The target was a phage tail assembly chaperone from Hyphomicrobiales, annotated as protein E, 41 or 14, and the binder was a 90-residue miniprotein. The structures were predictions, and every effect on binding came from a model's assessment of the interface rather than from experiment.

Target sequence: MFTRTKTRTVHFDAPFTLTGLEGVHPPGDYQVQDDEEQITGISWLAYRRVATAIEVVAGKKTSLIGIDPSELDAALELDRVLAGQESPNTTH

Starting binder: SNYNIEIEKYEDRWELFAGNVELVIVREDGFYFITAEYEDRDKNGKAIHIYIELPAIPEKDASEEEVIELAKEFINKVVDWAKRYKAANQ

Predicted starting complex, target first:
Amino acid sequence: MFTRTKTRTVHFDAPFTLTGLEGVHPPGDYQVQDDEEQITGISWLAYRRVATAIEVVAGKKTSLIGIDPSELDAALELDRVLAGQESPNTTH
Amino acid sequence: SNYNIEIEKYEDRWELFAGNVELVIVREDGFYFITAEYEDRDKNGKAIHIYIELPAIPEKDASEEEVIELAKEFINKVVDWAKRYKAANQ
């Protein structure tokens, strides 16, 4: 079984919460890891995402916490919508 | 296998959409990079996310037009495969 990990950066404009994370986390850029397994028996290079984790600071430690990727996507979409509402230019 | 394909073009990036599949072409550093993502949910509501990539295509080997036509053929095949994958993993 061949596996890989892909890292991506996500941005929150506002404080946020996610299932699996304790408490509210500050705005900023966060590293997210997706663990993937290769799908075999097809002619293409294909991977299935099997786990997602977000890197957060807890005290003096940087921790990698498992999260639901669909919840993360929904939280990011809500953050983008709310950030647009706070812009002075959204009302003109 | 002839799905409706929506295409959005940007500078050095093309996004193709068909079914639950997004295909992206990026032109960078003398190459075309072609990837596809299939996103769905199984019968239990559990997320399906599958990432597919082709070997990079040197710009000298294909025109933009040829790459877009290849991408159209590819996304049709991915949508067909994704339907079979979903059916087999219920």

The site centred on a target loop running from I39 to L45 and the strand that followed it, A46 to R49. Target R4 and E36 lay on other strands, and P69, S70 and D73 were helical. The binder's fifth strand paired with the target backbone at L45, Y47 and R49, while its helix lay against the loop. Each mutant was compared with the parent sequence, the best design up to that point.

## Mutant 1: I50N/E53Q/K77R

On the binder's strand, I50 packed against target I39 and R48, and E53 formed a salt bridge with target R4. In its helix, K77 rested on target W44. Predicted binding worsened sharply with these substitutions, and the model could not place the binder with confidence. Losing both a hydrophobic contact and a charge pair was a plausible cause, though their effects could not be separated.

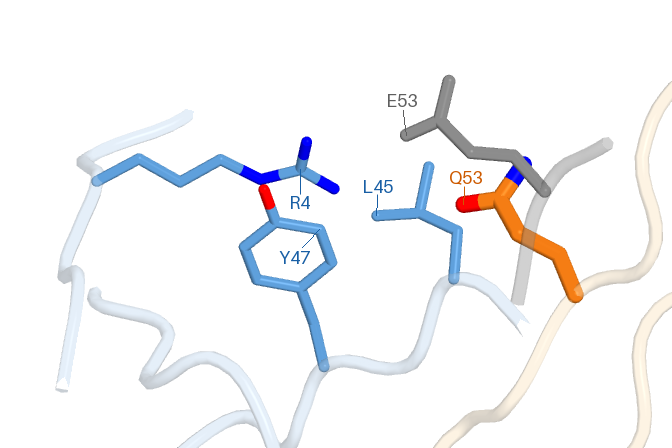
E53Q is shown with target R4, L45 and Y47, with the old side chain in gray, the new one in orange and target residues in blue. Dashes in these pictures mark polar contacts in a single prediction; the description keeps to bonds found in a majority of the models.

## Mutant 2: Y85W

Binder Y85, in the helix, only grazed target I39 and R48. Scored against the target, Y85W gave a predicted gain in affinity and became the parent sequence. The tryptophan packed against target R48, probably because its larger ring reached an arginine that tyrosine had scarcely covered.

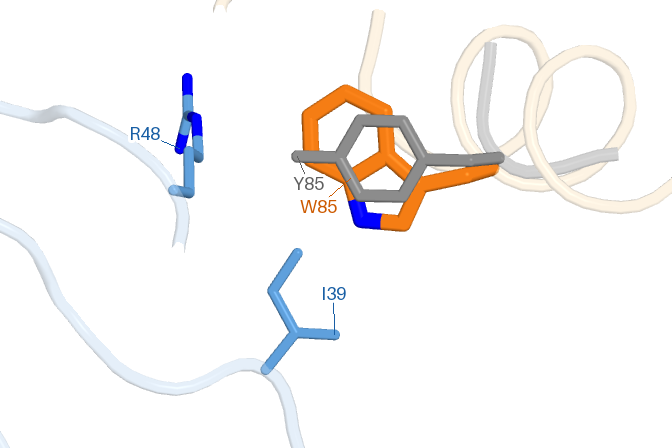
Y85W is shown with target I39 and R48.

## Mutant 3: W81Q

Binder W81, a helical turn away, lay across target I39, I42 and W44. Placed in the parent sequence, W81Q seemed strongly unfavorable to predicted binding. Glutamine kept only the W44 contact, and binder W85 traded target R48 for I39 and I42. In this background, the smaller, polar side chain apparently made up for little of the lost packing.

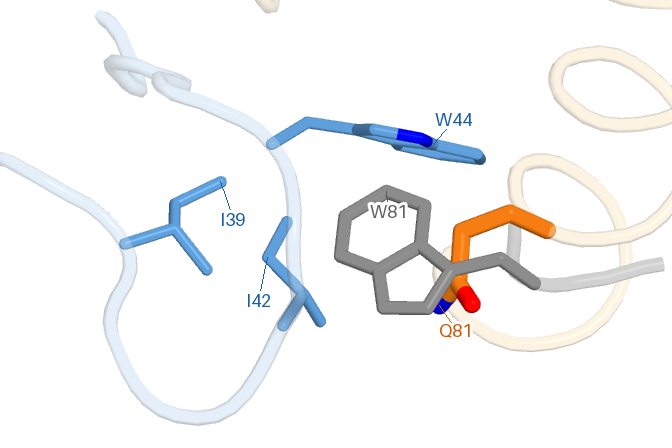
W81Q is shown with target I39, I42 and W44.

## Mutant 4: A47L/E53A/F74Y

Binder A47 sat at the fringe of target R49 and S70, E53 paired with target R4, and F74 packed on target W44. The mutant underperformed the parent sequence in modelled binding. Binder L47 reached target P69, A53 kept the backbone hydrogen bond to target L45 and packed against it, and L54 met target W44. However, the salt bridge was gone and binder Y74 made no stable contact, either of which could have outweighed the additions.

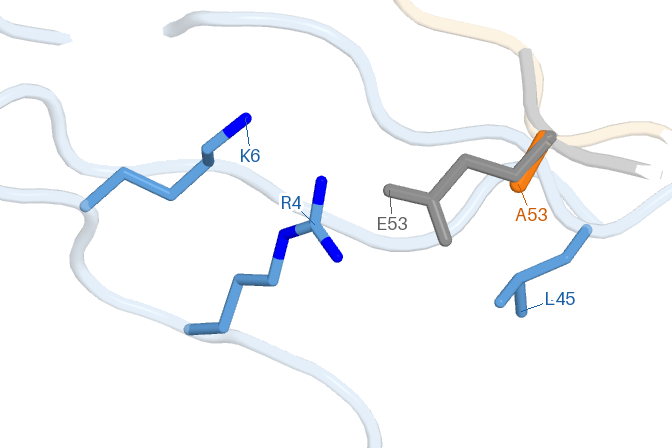
E53A is shown with target R4, K6 and L45.

## Mutant 5: W85E

Binder W85 packed against target R48. Binding was predicted to worsen greatly with W85E. Although its charge complemented the arginine, the glutamate found no lasting contact, and binder W81 lost target I42. This suggested that a broad packing surface mattered more here than opposite charge.

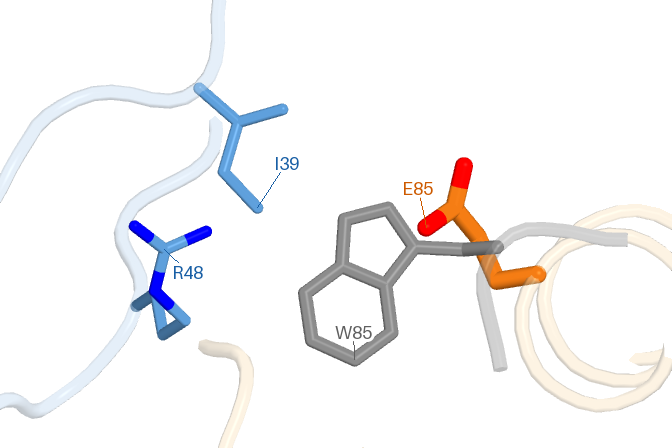
W85E is shown with target I39 and R48.

## Mutant 6: I50K

Binder I50 sat against target I39 and R48. Mutant I50K showed a large loss in computed affinity, and no reliable binding mode emerged. Lysine would have put a positive charge between a hydrophobic side chain and an arginine. Together with the asparagine in mutant 1, this pointed to a need for a nonpolar residue.

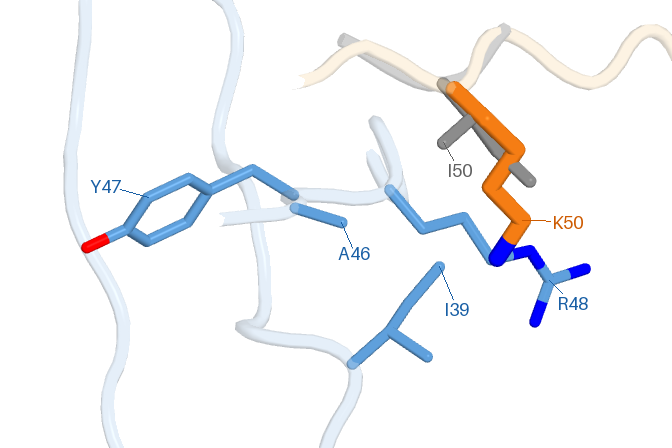
I50K, laid onto the parent's pose, is shown with target I39, A46, Y47 and R48.

## Mutant 7: F74I

Binder F74 was one of the helix residues around target W44. In the parent sequence, F74I appeared unfavorable to predicted binding. Isoleucine did not maintain contact with the target, probably because the shorter, branched side chain lacked the ring's reach.

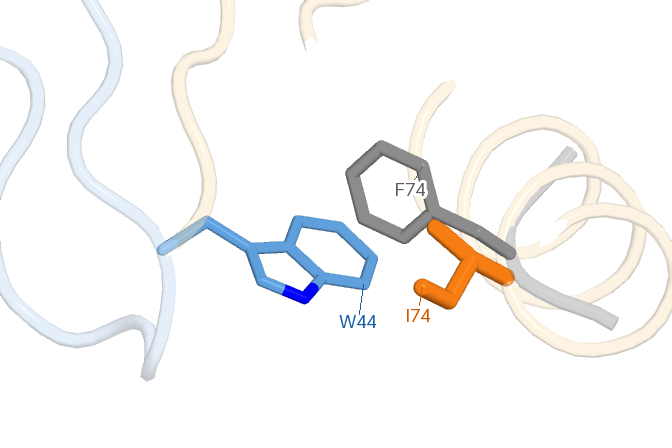
F74I is shown with target W44.

## Mutant 8: E53I

Binder E53 held target R4 through its side chain and target L45 through its backbone. The E53I mutant fell short of the parent sequence in predicted binding. Like alanine earlier, isoleucine preserved the backbone bond and packed on L45. As a lone substitution, it gave clearer evidence that this packing did not compensate for losing the interaction with R4.

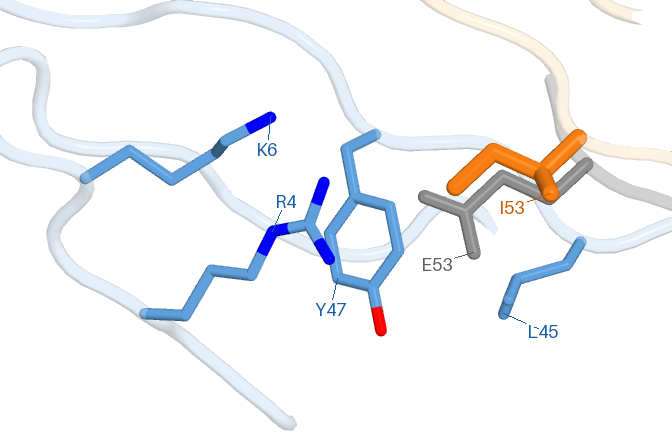
E53I is shown with target R4, K6, L45 and Y47.

## Mutant 9: H49M/F74Y/W81Q

Binder H49 packed and hydrogen-bonded against target R49, in addition to their backbone pairing. Binder F74 touched target W44, and W81 covered target I39, I42 and W44. Predicted binding improved with this combination, which became the parent sequence.

Binder M49 kept the pairing and packing, and Y74 this time held W44. Binder Q81 packed on target I42 and S43 and hydrogen-bonded to both the backbone and side chain of S43. Binder I52 also gained target I42, while L54 and P55 met W44. The loop seemed to have seated differently, allowing glutamine a polar role it had lacked in mutant 3. No single substitution could be credited.

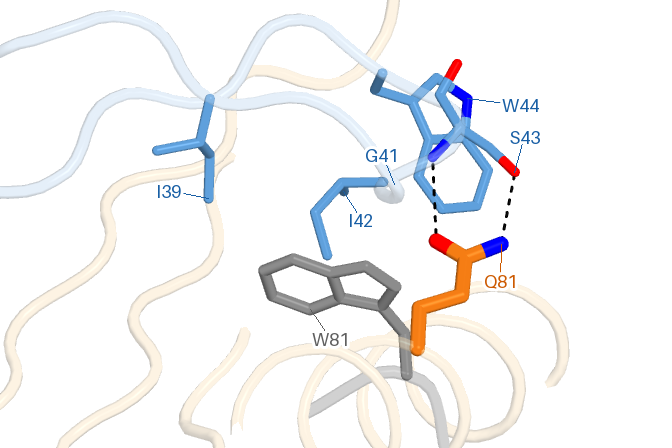
W81Q is shown with target I39, G41, I42, S43 and W44.

## Mutant 10: M49Y/Y51D/V78I/W85Y

Binder M49 packed on target R49, Y51 on target E36, V78 on target W44, and W85 on target I39 and R48. Against the target, this mutant registered a predicted loss in affinity. Binder Y49 and I78 kept the old contacts, Y85 touched I39 and hydrogen-bonded to R48, and K77 gained a hydrogen bond to target S43. Binder D51 formed a salt bridge with target K6 but sat close to the like-charged E36. That repulsion and the smaller ring at binder position 85 were both plausible costs.

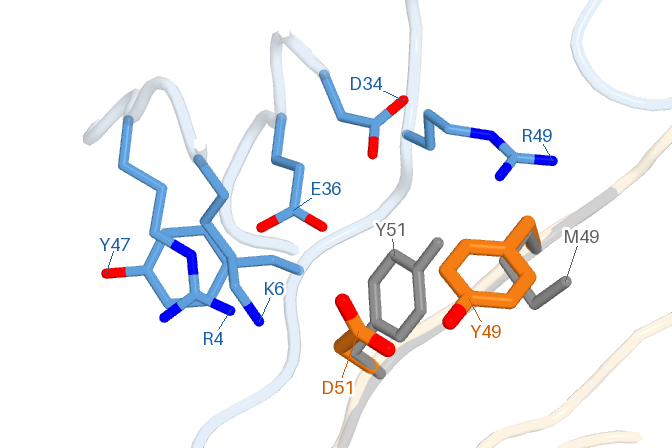
Y51D and M49Y are shown with target R4, K6, D34, E36, Y47 and R49.

## Mutant 11: E53K/L54F/K77E/W85Y

Binder E53 paired with target R4, L54 and K77 flanked target W44, and W85 covered target I39 and R48. Together, the substitutions seemed highly unfavorable to modelled binding, leaving the binder's position uncertain. Facing R4 with a lysine would have turned attraction into repulsion, although the other changes may have contributed.

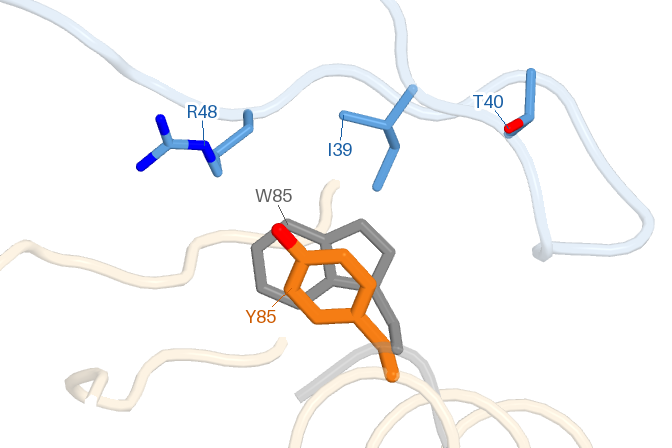
W85Y, laid onto the parent's pose, is shown with target I39, T40 and R48.

## Mutant 12: R41L/E53H/K77R/A82L

Binder R41 brushed target S70, and A82 brushed target I42. Binder E53 bridged to target R4, and K77 packed on target W44. The mutant's predicted binding roughly paralleled that of the parent sequence, which was retained. Binder L41 had no steady partner, R77 stayed on W44, and L82 packed on I42. Binder H53 hydrogen-bonded to R4 and packed against it and target L45. Histidine may thus have substituted for the salt bridge, unless gains elsewhere masked a loss.

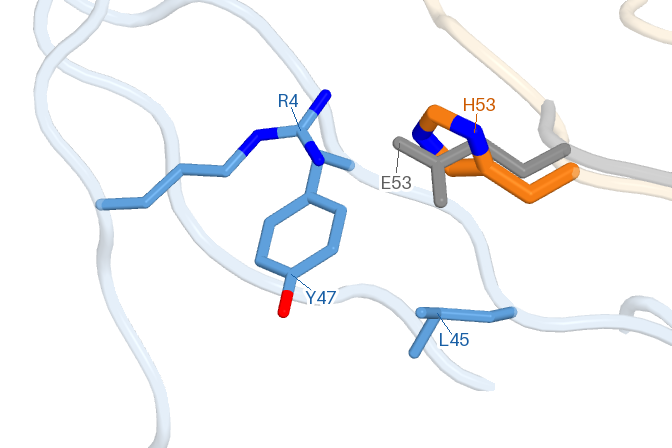
E53H is shown with target R4, L45 and Y47.

## Mutant 13: M49N/Y51R/W85Y

Binder M49 lay against target R49, Y51 against target E36, and W85 against target I39 and R48. Binding was computed to worsen with these substitutions. Binder N49 preserved the contacts and R51 formed a salt bridge with E36, but Y85 kept only I39, and binder E39 came near the like-charged target D73. Neither charge at binder position 51 had appeared in an improved mutant, but both came with W85Y, so the position could not be judged alone.

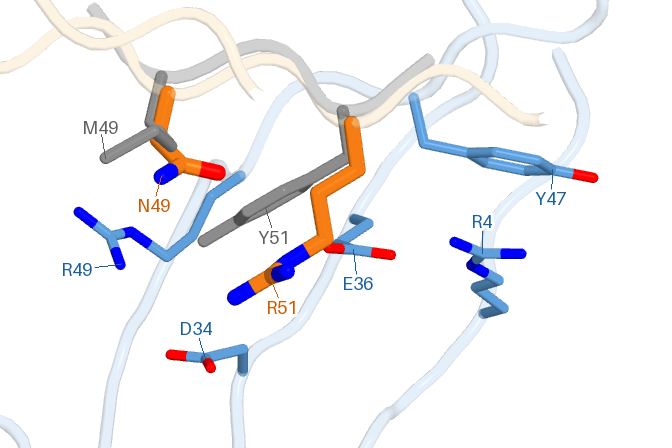
Y51R and M49N are shown with target R4, D34, E36, Y47 and R49.

## Mutant 14: M49H/Q81W/W85Y

These substitutions restored starting residues where binder M49 met target R49, Q81 bonded to target S43, and W85 packed on target I39 and R48. The mutant showed a large drop in predicted affinity. Binder H49 regained its extra hydrogen bond to R49 and W81 packed on target I39 and I42, but the S43 bonds vanished and Y85 retained only a hydrogen bond to R48. Binder I52 also lost target I42, and P55 lost target W44. The reversions appeared to undo the closer fit around the loop.

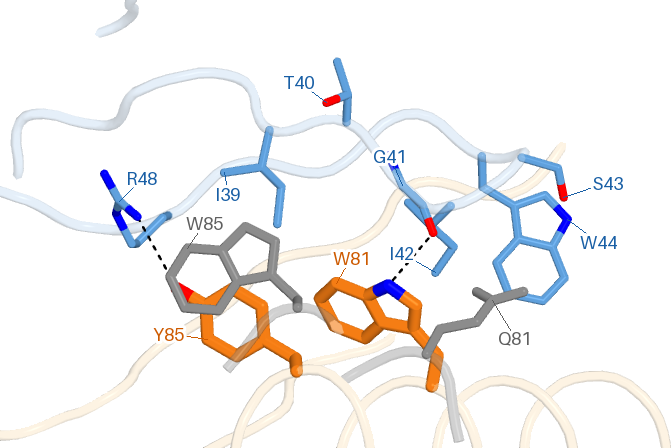
Q81W and W85Y are shown with target I39, T40, G41, I42, S43, W44 and R48.

## Mutant 15: M49E/E53Y/K77L/W85A

Binder M49 contacted target R49, E53 target R4 and L45, K77 target W44, and W85 target I39 and R48. In the parent sequence, this set seemed very unfavorable to predicted binding, and the model settled on no dependable complex. Removing the tryptophan ring and the salt bridge together was a likely cause, since each loss had been costly alone.

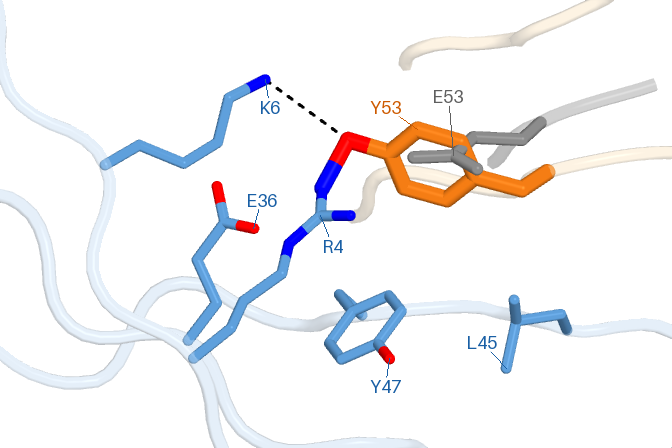
E53Y is shown with target R4, K6, E36, L45 and Y47.

## Mutant 16: R41F/A47D/K77E/A87E

Binder R41 and A47 made only glancing contact with target S70, K77 packed on target W44, and A87 had no regular partner. The mutant outperformed the parent sequence in predicted binding and replaced it.

Binder D47 formed a salt bridge with target R49 and packed on target P69, while W85 added target I42. Binder F41, E77 and E87 changed little in their contacts, and binder E39 approached target D73 despite their shared charge. The new salt bridge was the most evident explanation, though A47D was never tested alone.

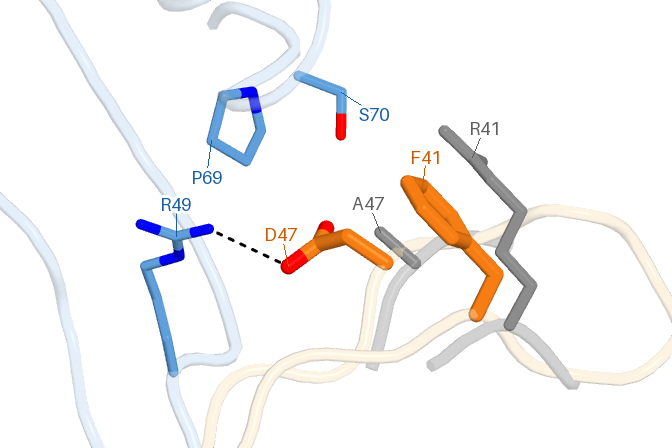
A47D and R41F are shown with target R49, P69 and S70.

## Mutant 17: F41T/I48A/Y51V/V78I

Binder F41 skimmed target S70, and I48 skimmed target R48. Binder Y51 packed on target E36, and V78 on target W44. Predicted binding worsened markedly with these substitutions. Binder T41 and A48 made no stable contacts, I78 stayed on W44, and V51 kept its backbone bond to target Y47 but lost E36. Binder E53 stopped packing on target L45, and W85 left R48 while gaining a hydrogen bond to the backbone of target T40. Trimming several strand side chains may have loosened the fit more widely.

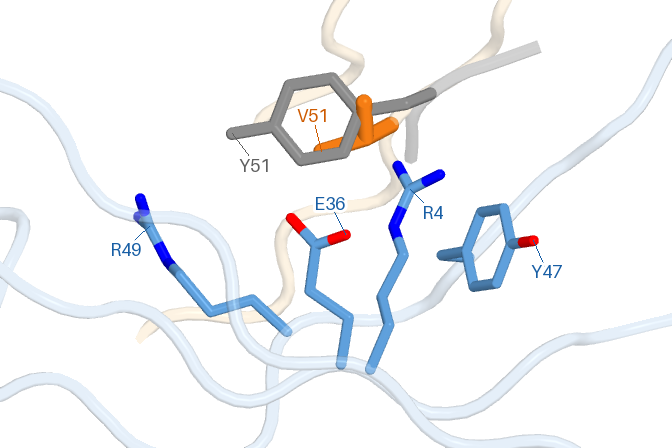
Y51V is shown with target R4, E36, Y47 and R49.

## The best design and the target's preferences

Mutant 16 was the best design overall, with a confidently modelled interface and far better predicted binding than the start. It carried R41F/A47D/H49M/F74Y/K77E/W81Q/Y85W/A87E.

Final binder: SNYNIEIEKYEDRWELFAGNVELVIVREDGFYFITAEYEDFDKNGKDIMIYIELPAIPEKDASEEEVIELAKEYINEVVDQAKRWKEANQ

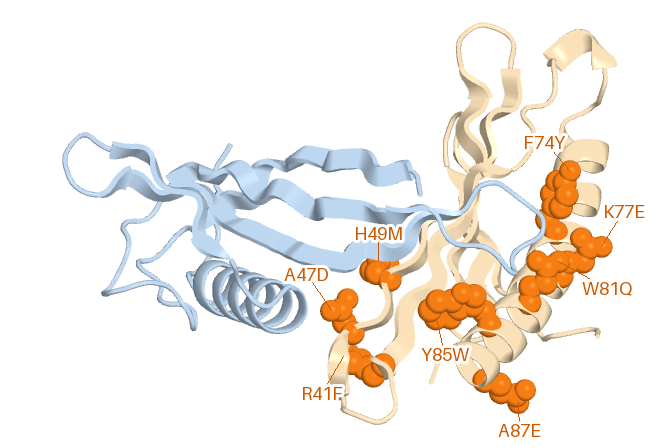
The final complex is shown with the target in pale blue, the binder in pale orange and side chains that differ from the start as orange spheres.

The predictions favored a binder strand paired through positions 49, 51 and 53 with target R49, Y47 and L45. Along it, they favored hydrophobic I50 against target I39 and R48, and a partner for target R4 at position 53, with glutamate best supported and histidine possibly tolerated. Binder D47, M49 and Y51 belonged to the best design, but their individual contributions were not isolated.

Around the target loop, the predictions favored enclosing W44 with binder I52, L54, V78, the side chain at 77 and an aromatic ring at 74. Tryptophan was preferred at binder position 85, covering target I39, I42 and R48. Position 81 depended on context: glutamine was costly alone but reached target S43 in the company of M49 and Y74. The predictions argued against polar or charged residues at binder position 50, aliphatic residues and probably lysine at 53, isoleucine at 74, and smaller or acidic side chains at 85.